# Fitting a nanobody to the helices of ComFB

The surface this nanobody covers on ComFB, a competence protein from Bacillaceae, is mostly helical, with greasy side chains lying among charged ones.

Target sequence: MIVNAMERIMKDLLDEYQNRLQLTCTCNECLDDILALTLNKTEPRYVTKEEKIMFIKAEFVDKQEMTSLLVKLAECAKIVSDRPLCQKQQKRNDSNHLSYL

Starting nanobody: DVQLVESGGGLVQPGGSLRLSCAASGRSFSIFAMGWFRQAPGKAREFVVAIGWNGSTNDAVSLEGRFTISRDNAKNTVYLQINSLRPEDTAVYYCASVLDILVDDLTDENNYDYWGQGTLVTVSS

Folding the sequences together gives this model.
Amino acid sequence: MIVNAMERIMKDLLDEYQNRLQLTCTCNECLDDILALTLNKTEPRYVTKEEKIMFIKAEFVDKQEMTSLLVKLAECAKIVSDRPLCQKQQKRNDSNHLSYL
Amino acid sequence: DVQLVESGGGLVQPGGSLRLSCAASGRSFSIFAMGWFRQAPGKAREFVVAIGWNGSTNDAVSLEGRFTISRDNAKNTVYLQINSLRPEDTAVYYCASVLDILVDDLTDENNYDYWGQGTLVTVSS
Repeated sequence: MIVNAMERIMKDLLDEYQNRLQLTCTCNECLDDILALTLNKTEPRYVTKEEKIMFIKAEFVDKQEMTSLLVKLAECAKIVSDRPLCQKQQKRNDSNHLSYL
Repeated sequence: DVQLVESGGGLVQPGGSLRLSCAASGRSFSIFAMGWFRQAPGKAREFVVAIGWNGSTNDAVSLEGRFTISRDNAKNTVYLQINSLRPEDTAVYYCASVLDILVDDLTDENNYDYWGQGTLVTVSS
């Protein structure tokens, strides 16, 4: 079974930095949107065994490599925070035709 | 990598005003914290003012609010407005940046990863 190591790595970084990212919404939908956007900007790192994820993690002990991941995470967190798409933050008012008149 | 270029320095009269600019290139500007520092001849470099990625500002209390930072994310530029200029404000002014989520204390120059070459402000006596 193949696994993309970056899914675990980015999920862990999102969890670690969540309180520093100044998120406007922390519901599961918004956190999943941030993670998906971030992974789509991240080069995948497939491994054939889960225990090999640690070798991929070792690359990010280097500050430049870790900062590159955190830049992507912060960019995506800002995108979602500026325009959340979860049901609560959409406020259903987008479909409300009763505008002040 | 981020590159920072300050501009707007020059010779000004006491009581005057000056606006410095810091143009940033490279990575996404909007997620970086930006700071201004200054170094007078023969003195240690000192913190002036900083702005976080959310727009929150932090200024040196000793400067009595004469220094105002702002940012324009569309232009990748941070500004320093200096009012009521005094001869003791004569210094080289430096722009600095760091990924905001990496640091808690923007007043510490050692927390900044990227620095401009500085712009000289001279206030005539």

The target's Y17, L21, L70, V71 and A74 offer hydrophobic surface, while R20, K63, E75 and K78 supply charge. The binder meets them with its three CDR loops. Numbering runs sequentially along each chain, not by an antibody scheme.

All structures and binding effects here are computed, not measured, and may be mistaken. Each round mutates the current lead, initially the starting nanobody, and is compared with it.

## Round 1: S28→D

Would you expect S28→D to help the binder engage the target?

Prediction: No, it should hinder engagement severely.

S28, in CDR1, hydrogen-bonds to the target's E75 and rests against it. Aspartate replaces that hydroxyl donor with a negative charge, which E75 would probably repel. The variant has no reliably modelled pose.

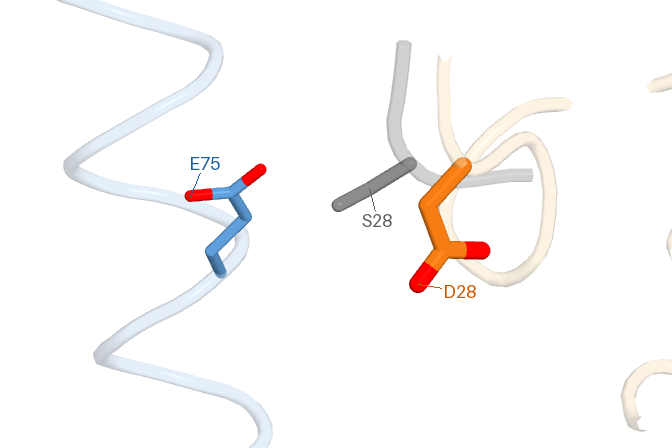
S28→D overlaid on the earlier design's pose near E75, with the old side chain gray, the new one orange and target residues blue. Only one of the repeated predictions is pictured each time, with dashes for its possible hydrogen bonds; the text goes by what most predictions agree on, which may be fewer bonds.

## Round 2: S28→T/I101→L

What happens to binding with S28→T/I101→L?

Prediction: Binding decreases.

Threonine keeps both interactions with E75. In CDR3, I101 nestles against the target's Y17, R20, L21 and L70. Leucine retains the backbone hydrogen bond to R20 but packs only against Y17 and L70. Its different branching may fit less well, though neither mutation is tested alone.

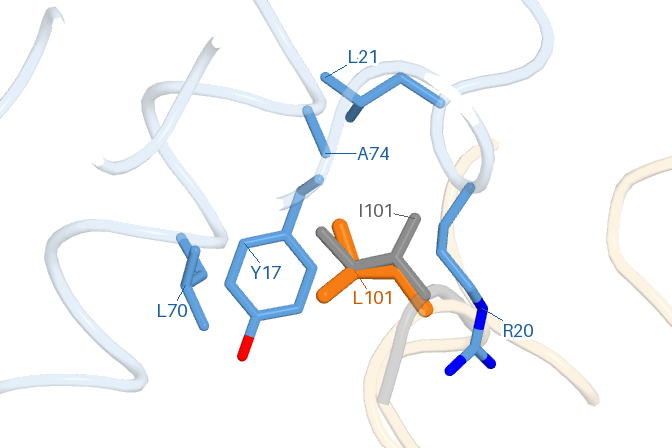
I101→L with the target's Y17, R20, L21, L70 and A74.

## Round 3: R27→Y/S28→H

Does R27→Y/S28→H weaken or strengthen the association?

Prediction: It weakens it greatly.

R27, in CDR1, only grazes the target's V71, and tyrosine finds no lasting contact. Histidine preserves serine's hydrogen bond and packing with E75, so the contacts do little to explain the drop.

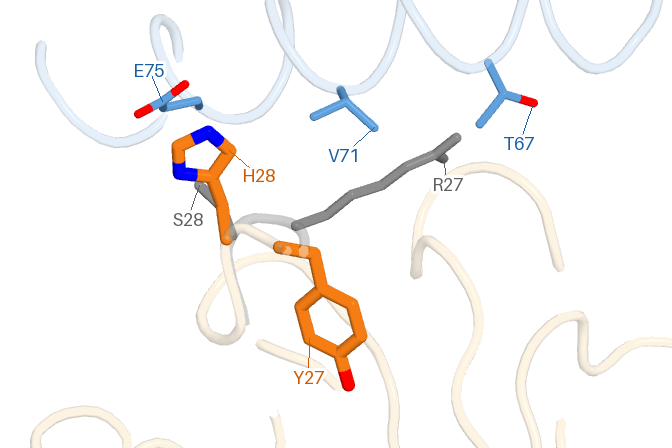
R27→Y/S28→H with the target's T67, V71 and E75.

## Round 4: S30→E/L102→W

Should S30→E/L102→W help the binder engage?

Prediction: No, it should be a major hindrance.

CDR1's S30 lies against the target's K78, and CDR3's L102 brushes Y17, R20, T67 and L70. Glutamate could in principle pair with the lysine, and tryptophan could add surface, but no convincing pose emerges. Either might be responsible.

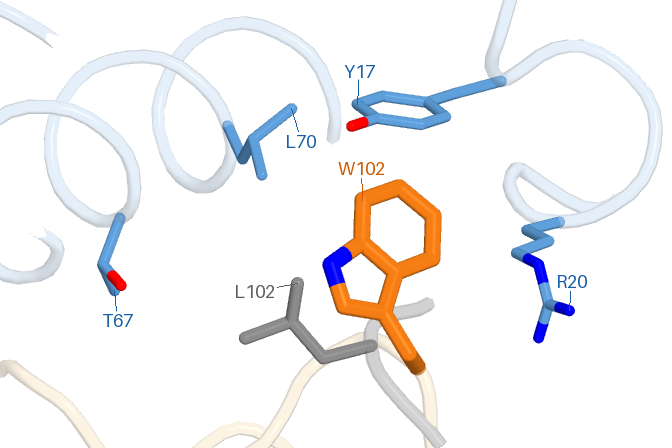
L102→W with the target's Y17, R20, T67 and L70.

## Round 5: L102→G

How does binding respond to L102→G?

Prediction: Binding falls.

Of leucine's light contacts, glycine keeps only the one with R20. Even a loosely seated side chain may be useful, either covering hydrophobic surface or restraining the loop.

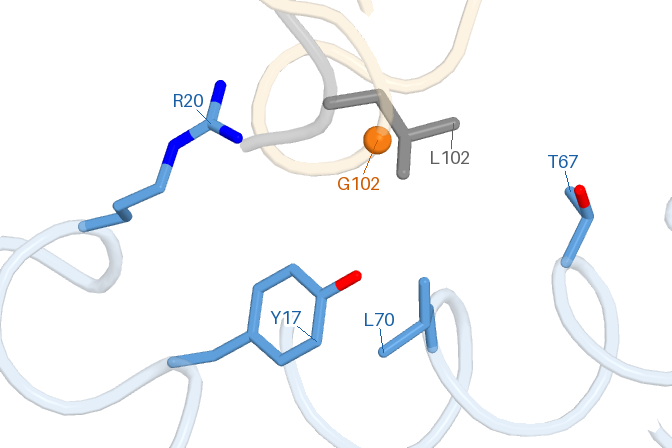
L102→G with the target's Y17, R20, T67 and L70.

## Round 6: S28→I

Is the association weaker or stronger with S28→I?

Prediction: Much weaker.

Isoleucine cannot donate serine's side-chain hydrogen bond to E75, and the complex has no dependable pose. A greasy group seems poorly suited to this spot beside a carboxylate.

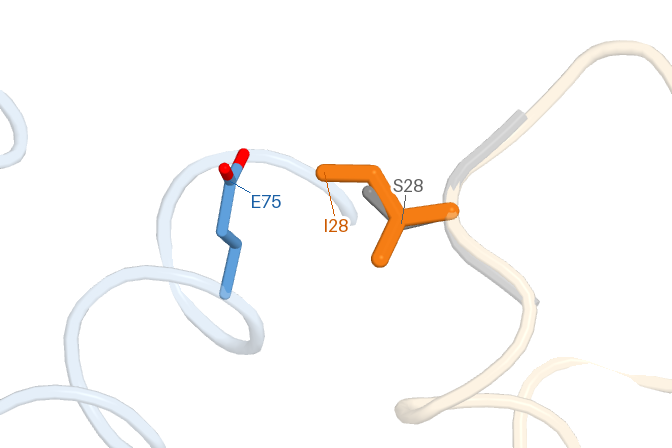
S28→I with the target's E75.

## Round 7: I31→L/I101→R

Would you expect I31→L/I101→R to aid engagement?

Prediction: No, engagement should suffer badly.

CDR1's I31 sits against the target's V71, A74 and E75. Leucine reshapes that side chain, while arginine brings positive charge to I101's largely hydrophobic site beside the target's R20. The pose becomes uncertain. Arginine is the likelier culprit, but the pairing leaves that open.

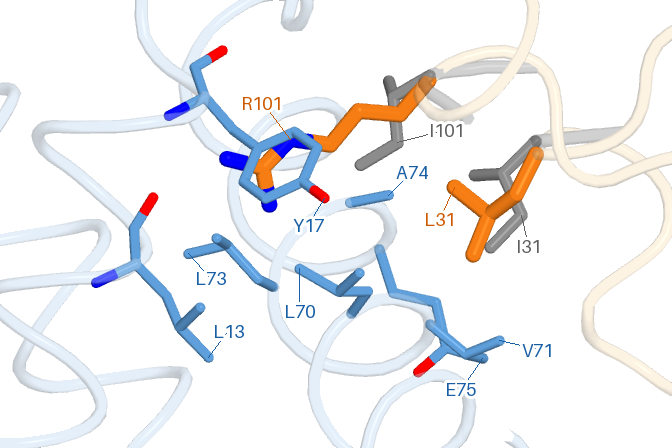
I31→L/I101→R overlaid on the earlier design's pose, with the target's L13, Y17, L70, V71, L73, A74 and E75.

## Round 8: S30→G/I31→M

What does S30→G/I31→M do to binding?

Prediction: Binding drops sharply.

Glycine removes the side chain that meets K78, and methionine puts a flexible chain where isoleucine meets V71, A74 and E75. Both could loosen CDR1, though there is no trustworthy pose to check.

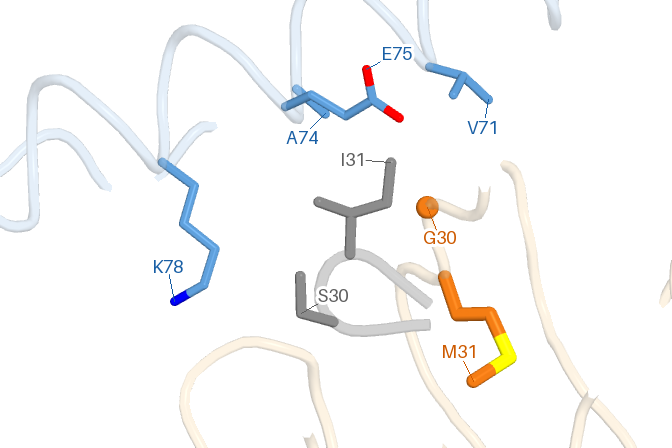
S30→G/I31→M overlaid on the earlier design's pose, with the target's V71, A74, E75 and K78.

## Round 9: I101→F/D113→L

Does I101→F/D113→L weaken or strengthen the association?

Prediction: It weakens it substantially.

CDR3's D113 forms a salt bridge with the target's K63, which leucine cannot make. Phenylalanine, meanwhile, may be too broad for I101's niche. With no settled pose, the two effects cannot be separated.

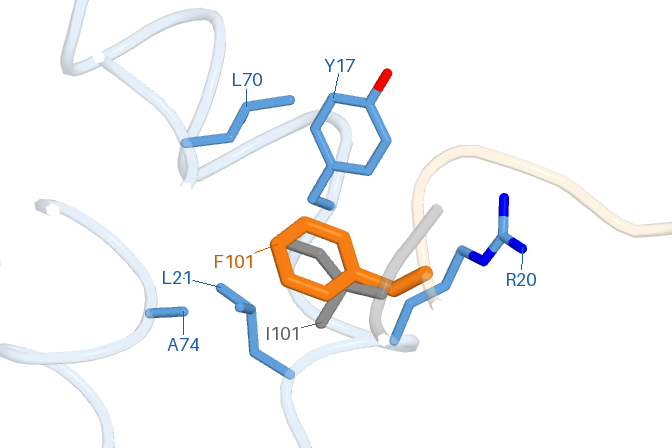
I101→F with the target's Y17, R20, L21, L70 and A74.

## Round 10: D104→A

Would D104→A help the binder engage?

Prediction: No, it should hinder it greatly.

D104, in CDR3, makes a salt bridge with the target's R20. Alanine removes the carboxylate, and this alone leaves the pose in doubt, suggesting that the charge pair anchors the loop.

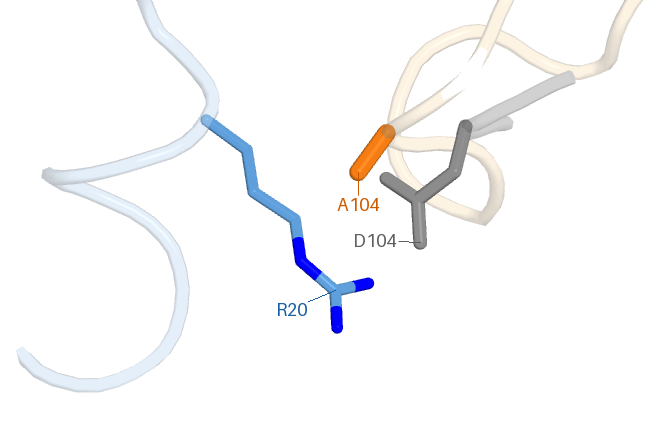
D104→A with the target's R20.

## Round 11: S28→R/F32→L

What happens to binding with S28→R/F32→L?

Prediction: Binding decreases steeply.

Arginine complements E75 in charge but is far longer than the serine bonded to it. Leucine removes CDR1's F32 ring, which skims the target's V71. No clear pose forms, so the cause is unresolved. The starting nanobody remains the current lead.

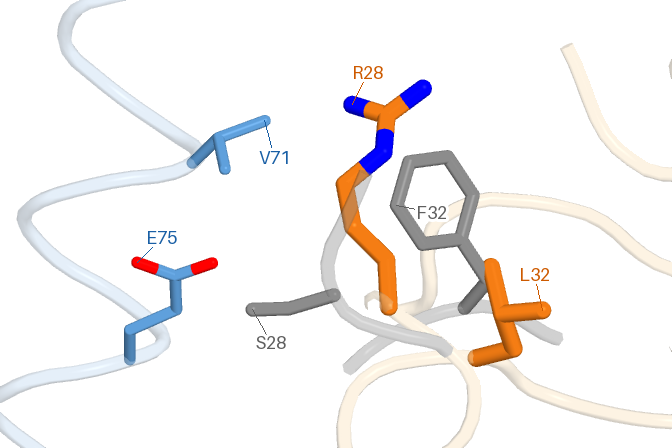
S28→R/F32→L with the target's V71 and E75.

## Round 12: I31→F/D113→W

Does I31→F/D113→W loosen or tighten the association?

Prediction: It tightens it greatly.

F31 keeps isoleucine's packing on A74 and E75 but leaves V71. W113 trades the K63 salt bridge for packing against K63 and M66, whose long side chains can suit a broad ring.

The binder's framework residues D1 and V2 now reach the target's Q64, and F32 settles against T67. Its S28, S30 and N54 stop packing against E75, K78 and Q22, respectively. Both mutations enter the current lead, with the credit undivided for now.

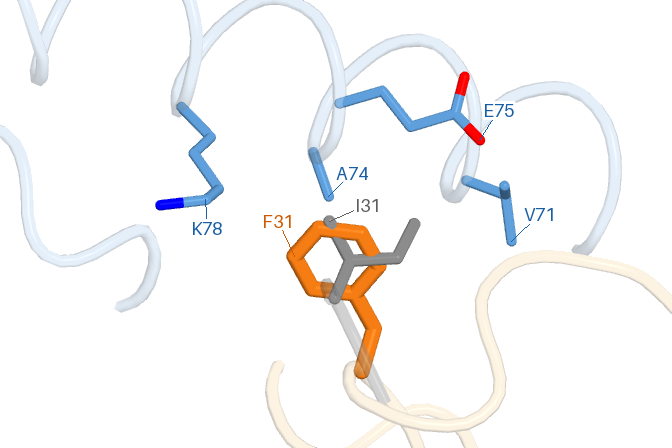
I31→F with the target's V71, A74, E75 and K78.

## Round 13: D100→F

Would you expect D100→F to improve engagement?

Prediction: Yes, it should help.

In the current lead, CDR3's D100 makes a salt bridge and a backbone hydrogen bond with the target's R20. Phenylalanine gives these up and only brushes R20, Q22 and A74, while the binder's R27 approaches the like-charged K41. These contacts do not explain the gain. The mutation joins the current lead.

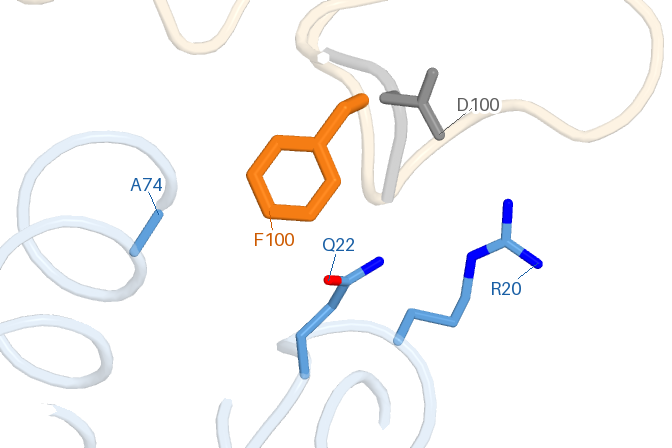
D100→F with the target's R20, Q22 and A74.

## Round 14: F31→I

How does binding change with F31→I?

Prediction: It falls a long way.

F31 now spans the target's A74, E75 and K78, whereas isoleucine reaches just V71 and A74. R27 also moves away from K41, yet that brings no rescue. This single reversal shows that F31 matters in the model, plausibly because its ring covers the nonpolar stems of E75 and K78.

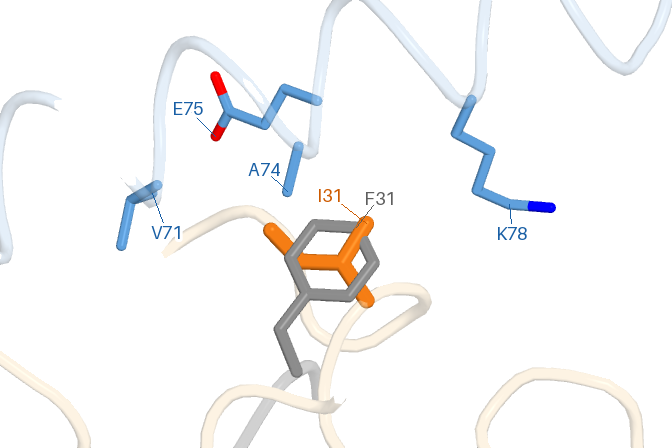
F31→I with the target's V71, A74, E75 and K78.

## Round 15: W53→R/W113→N

Does W53→R/W113→N weaken or strengthen the association?

Prediction: It weakens it markedly.

In CDR2, arginine exchanges W53's packing on the target's Q22 for a hydrogen bond. N113 hydrogen-bonds to Q64 and T67 instead of lying against K63 and M66. The binder's S28 regains packing on E75, but D1 and V2 lose Q64, and Y114 loses its bond to K63's backbone. The new polar contacts apparently cannot cover the losses.

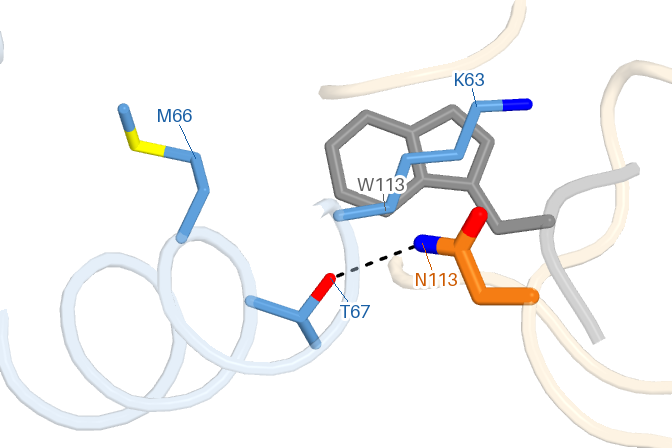
W113→N with the target's K63, M66 and T67.

## Round 16: I101→L/W113→D

Should I101→L/W113→D help the binder engage?

Prediction: No, it should set engagement far back.

L101 keeps isoleucine's contacts with Y17, R20 and L21 but loses L70. D113 restores the K63 salt bridge and gives up tryptophan's contact with M66. Each sheds hydrophobic packing, so both may contribute.

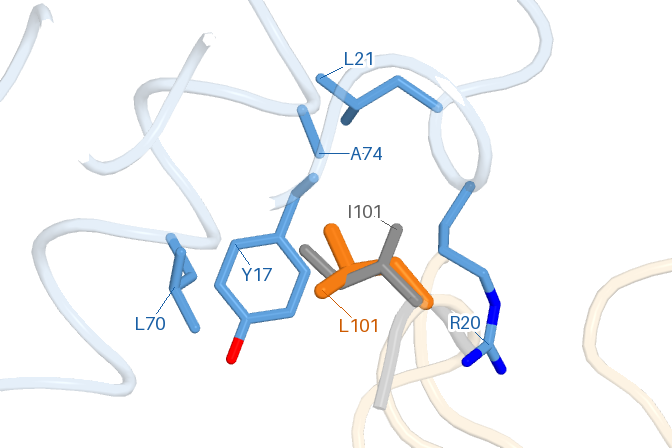
I101→L with the target's Y17, R20, L21, L70 and A74.

## Round 17: S28→T/L102→V

What happens to binding with S28→T/L102→V?

Prediction: Binding declines.

Threonine presses against V71 and E75 but lacks serine's hydrogen bond this time. The binder's R27 loses its V71 packing and E75 salt bridge, along with its proximity to K41. L102 sits firmly against Y17 and L70 in the current lead, and the shorter valine only skims them and R20. Either loop could account for the decline.

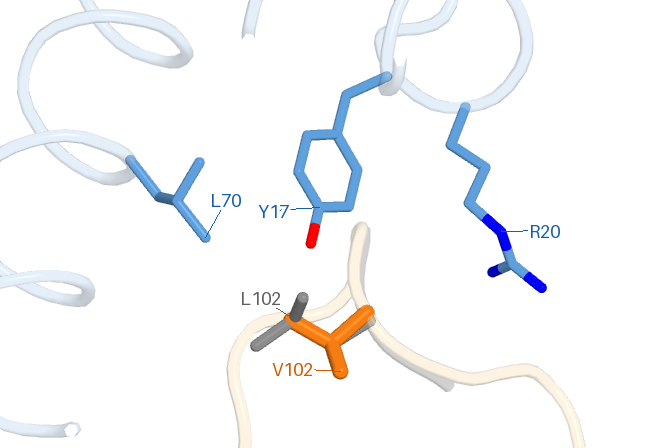
L102→V with the target's Y17, R20 and L70.

## Round 18: W113→N

Is the association weaker or stronger with W113→N alone?

Prediction: Far weaker.

Small, polar asparagine cannot reproduce the ring's coverage of K63 and M66, and the pose becomes unreliable. This isolates W113 as important in the model, probably for that packing.

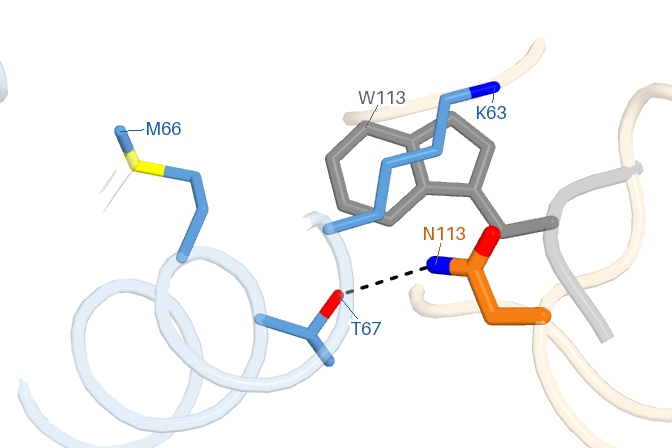
W113→N with the target's K63, M66 and T67.

## What this target wants

The best design comes from round 13 and carries I31→F/D100→F/D113→W. It is predicted to bind far better than the start, with a confidently modelled interface.

Final nanobody: DVQLVESGGGLVQPGGSLRLSCAASGRSFSFFAMGWFRQAPGKAREFVVAIGWNGSTNDAVSLEGRFTISRDNAKNTVYLQINSLRPEDTAVYYCASVLFILVDDLTDENNYWYWGQGTLVTVSS

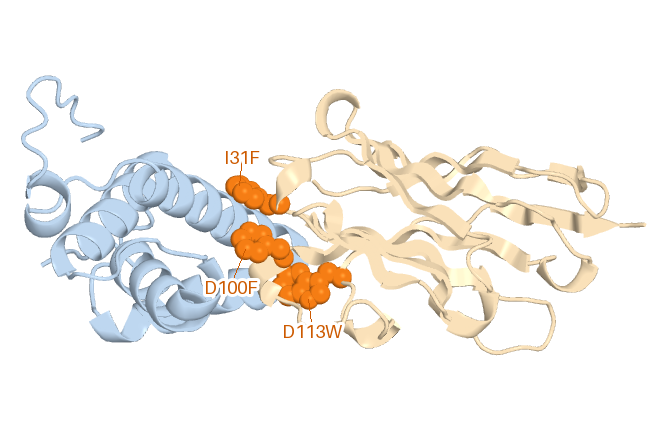
The final complex, with the target pale blue, the binder pale orange and side chains that differ from the start as orange spheres.

The predictions favor aromatic rings at two binder positions: F31 across the target's A74, E75 and K78, and W113 against K63 and M66. Between them, the binder's L99, I101 and L102 cover the hydrophobic surface of Y17, L21, L70 and V71, while F32 and Y114 meet T67. Isoleucine looks best at 101, although its replacements are only tested in pairs. Phenylalanine is preferred to aspartate at 100, for unclear reasons.

The favored polar anchors are a small hydrogen-bond donor, S28, facing E75 and an acid, D104, facing R20.

The predictions argue against acidic or bulky residues at binder position 28, shrinking L102, removing D104's charge, and giving up the rings at 31 and 113. Opposite charges are not automatically the best match: beside the target's K63, the modelled designs with tryptophan fare better than those with a salt bridge.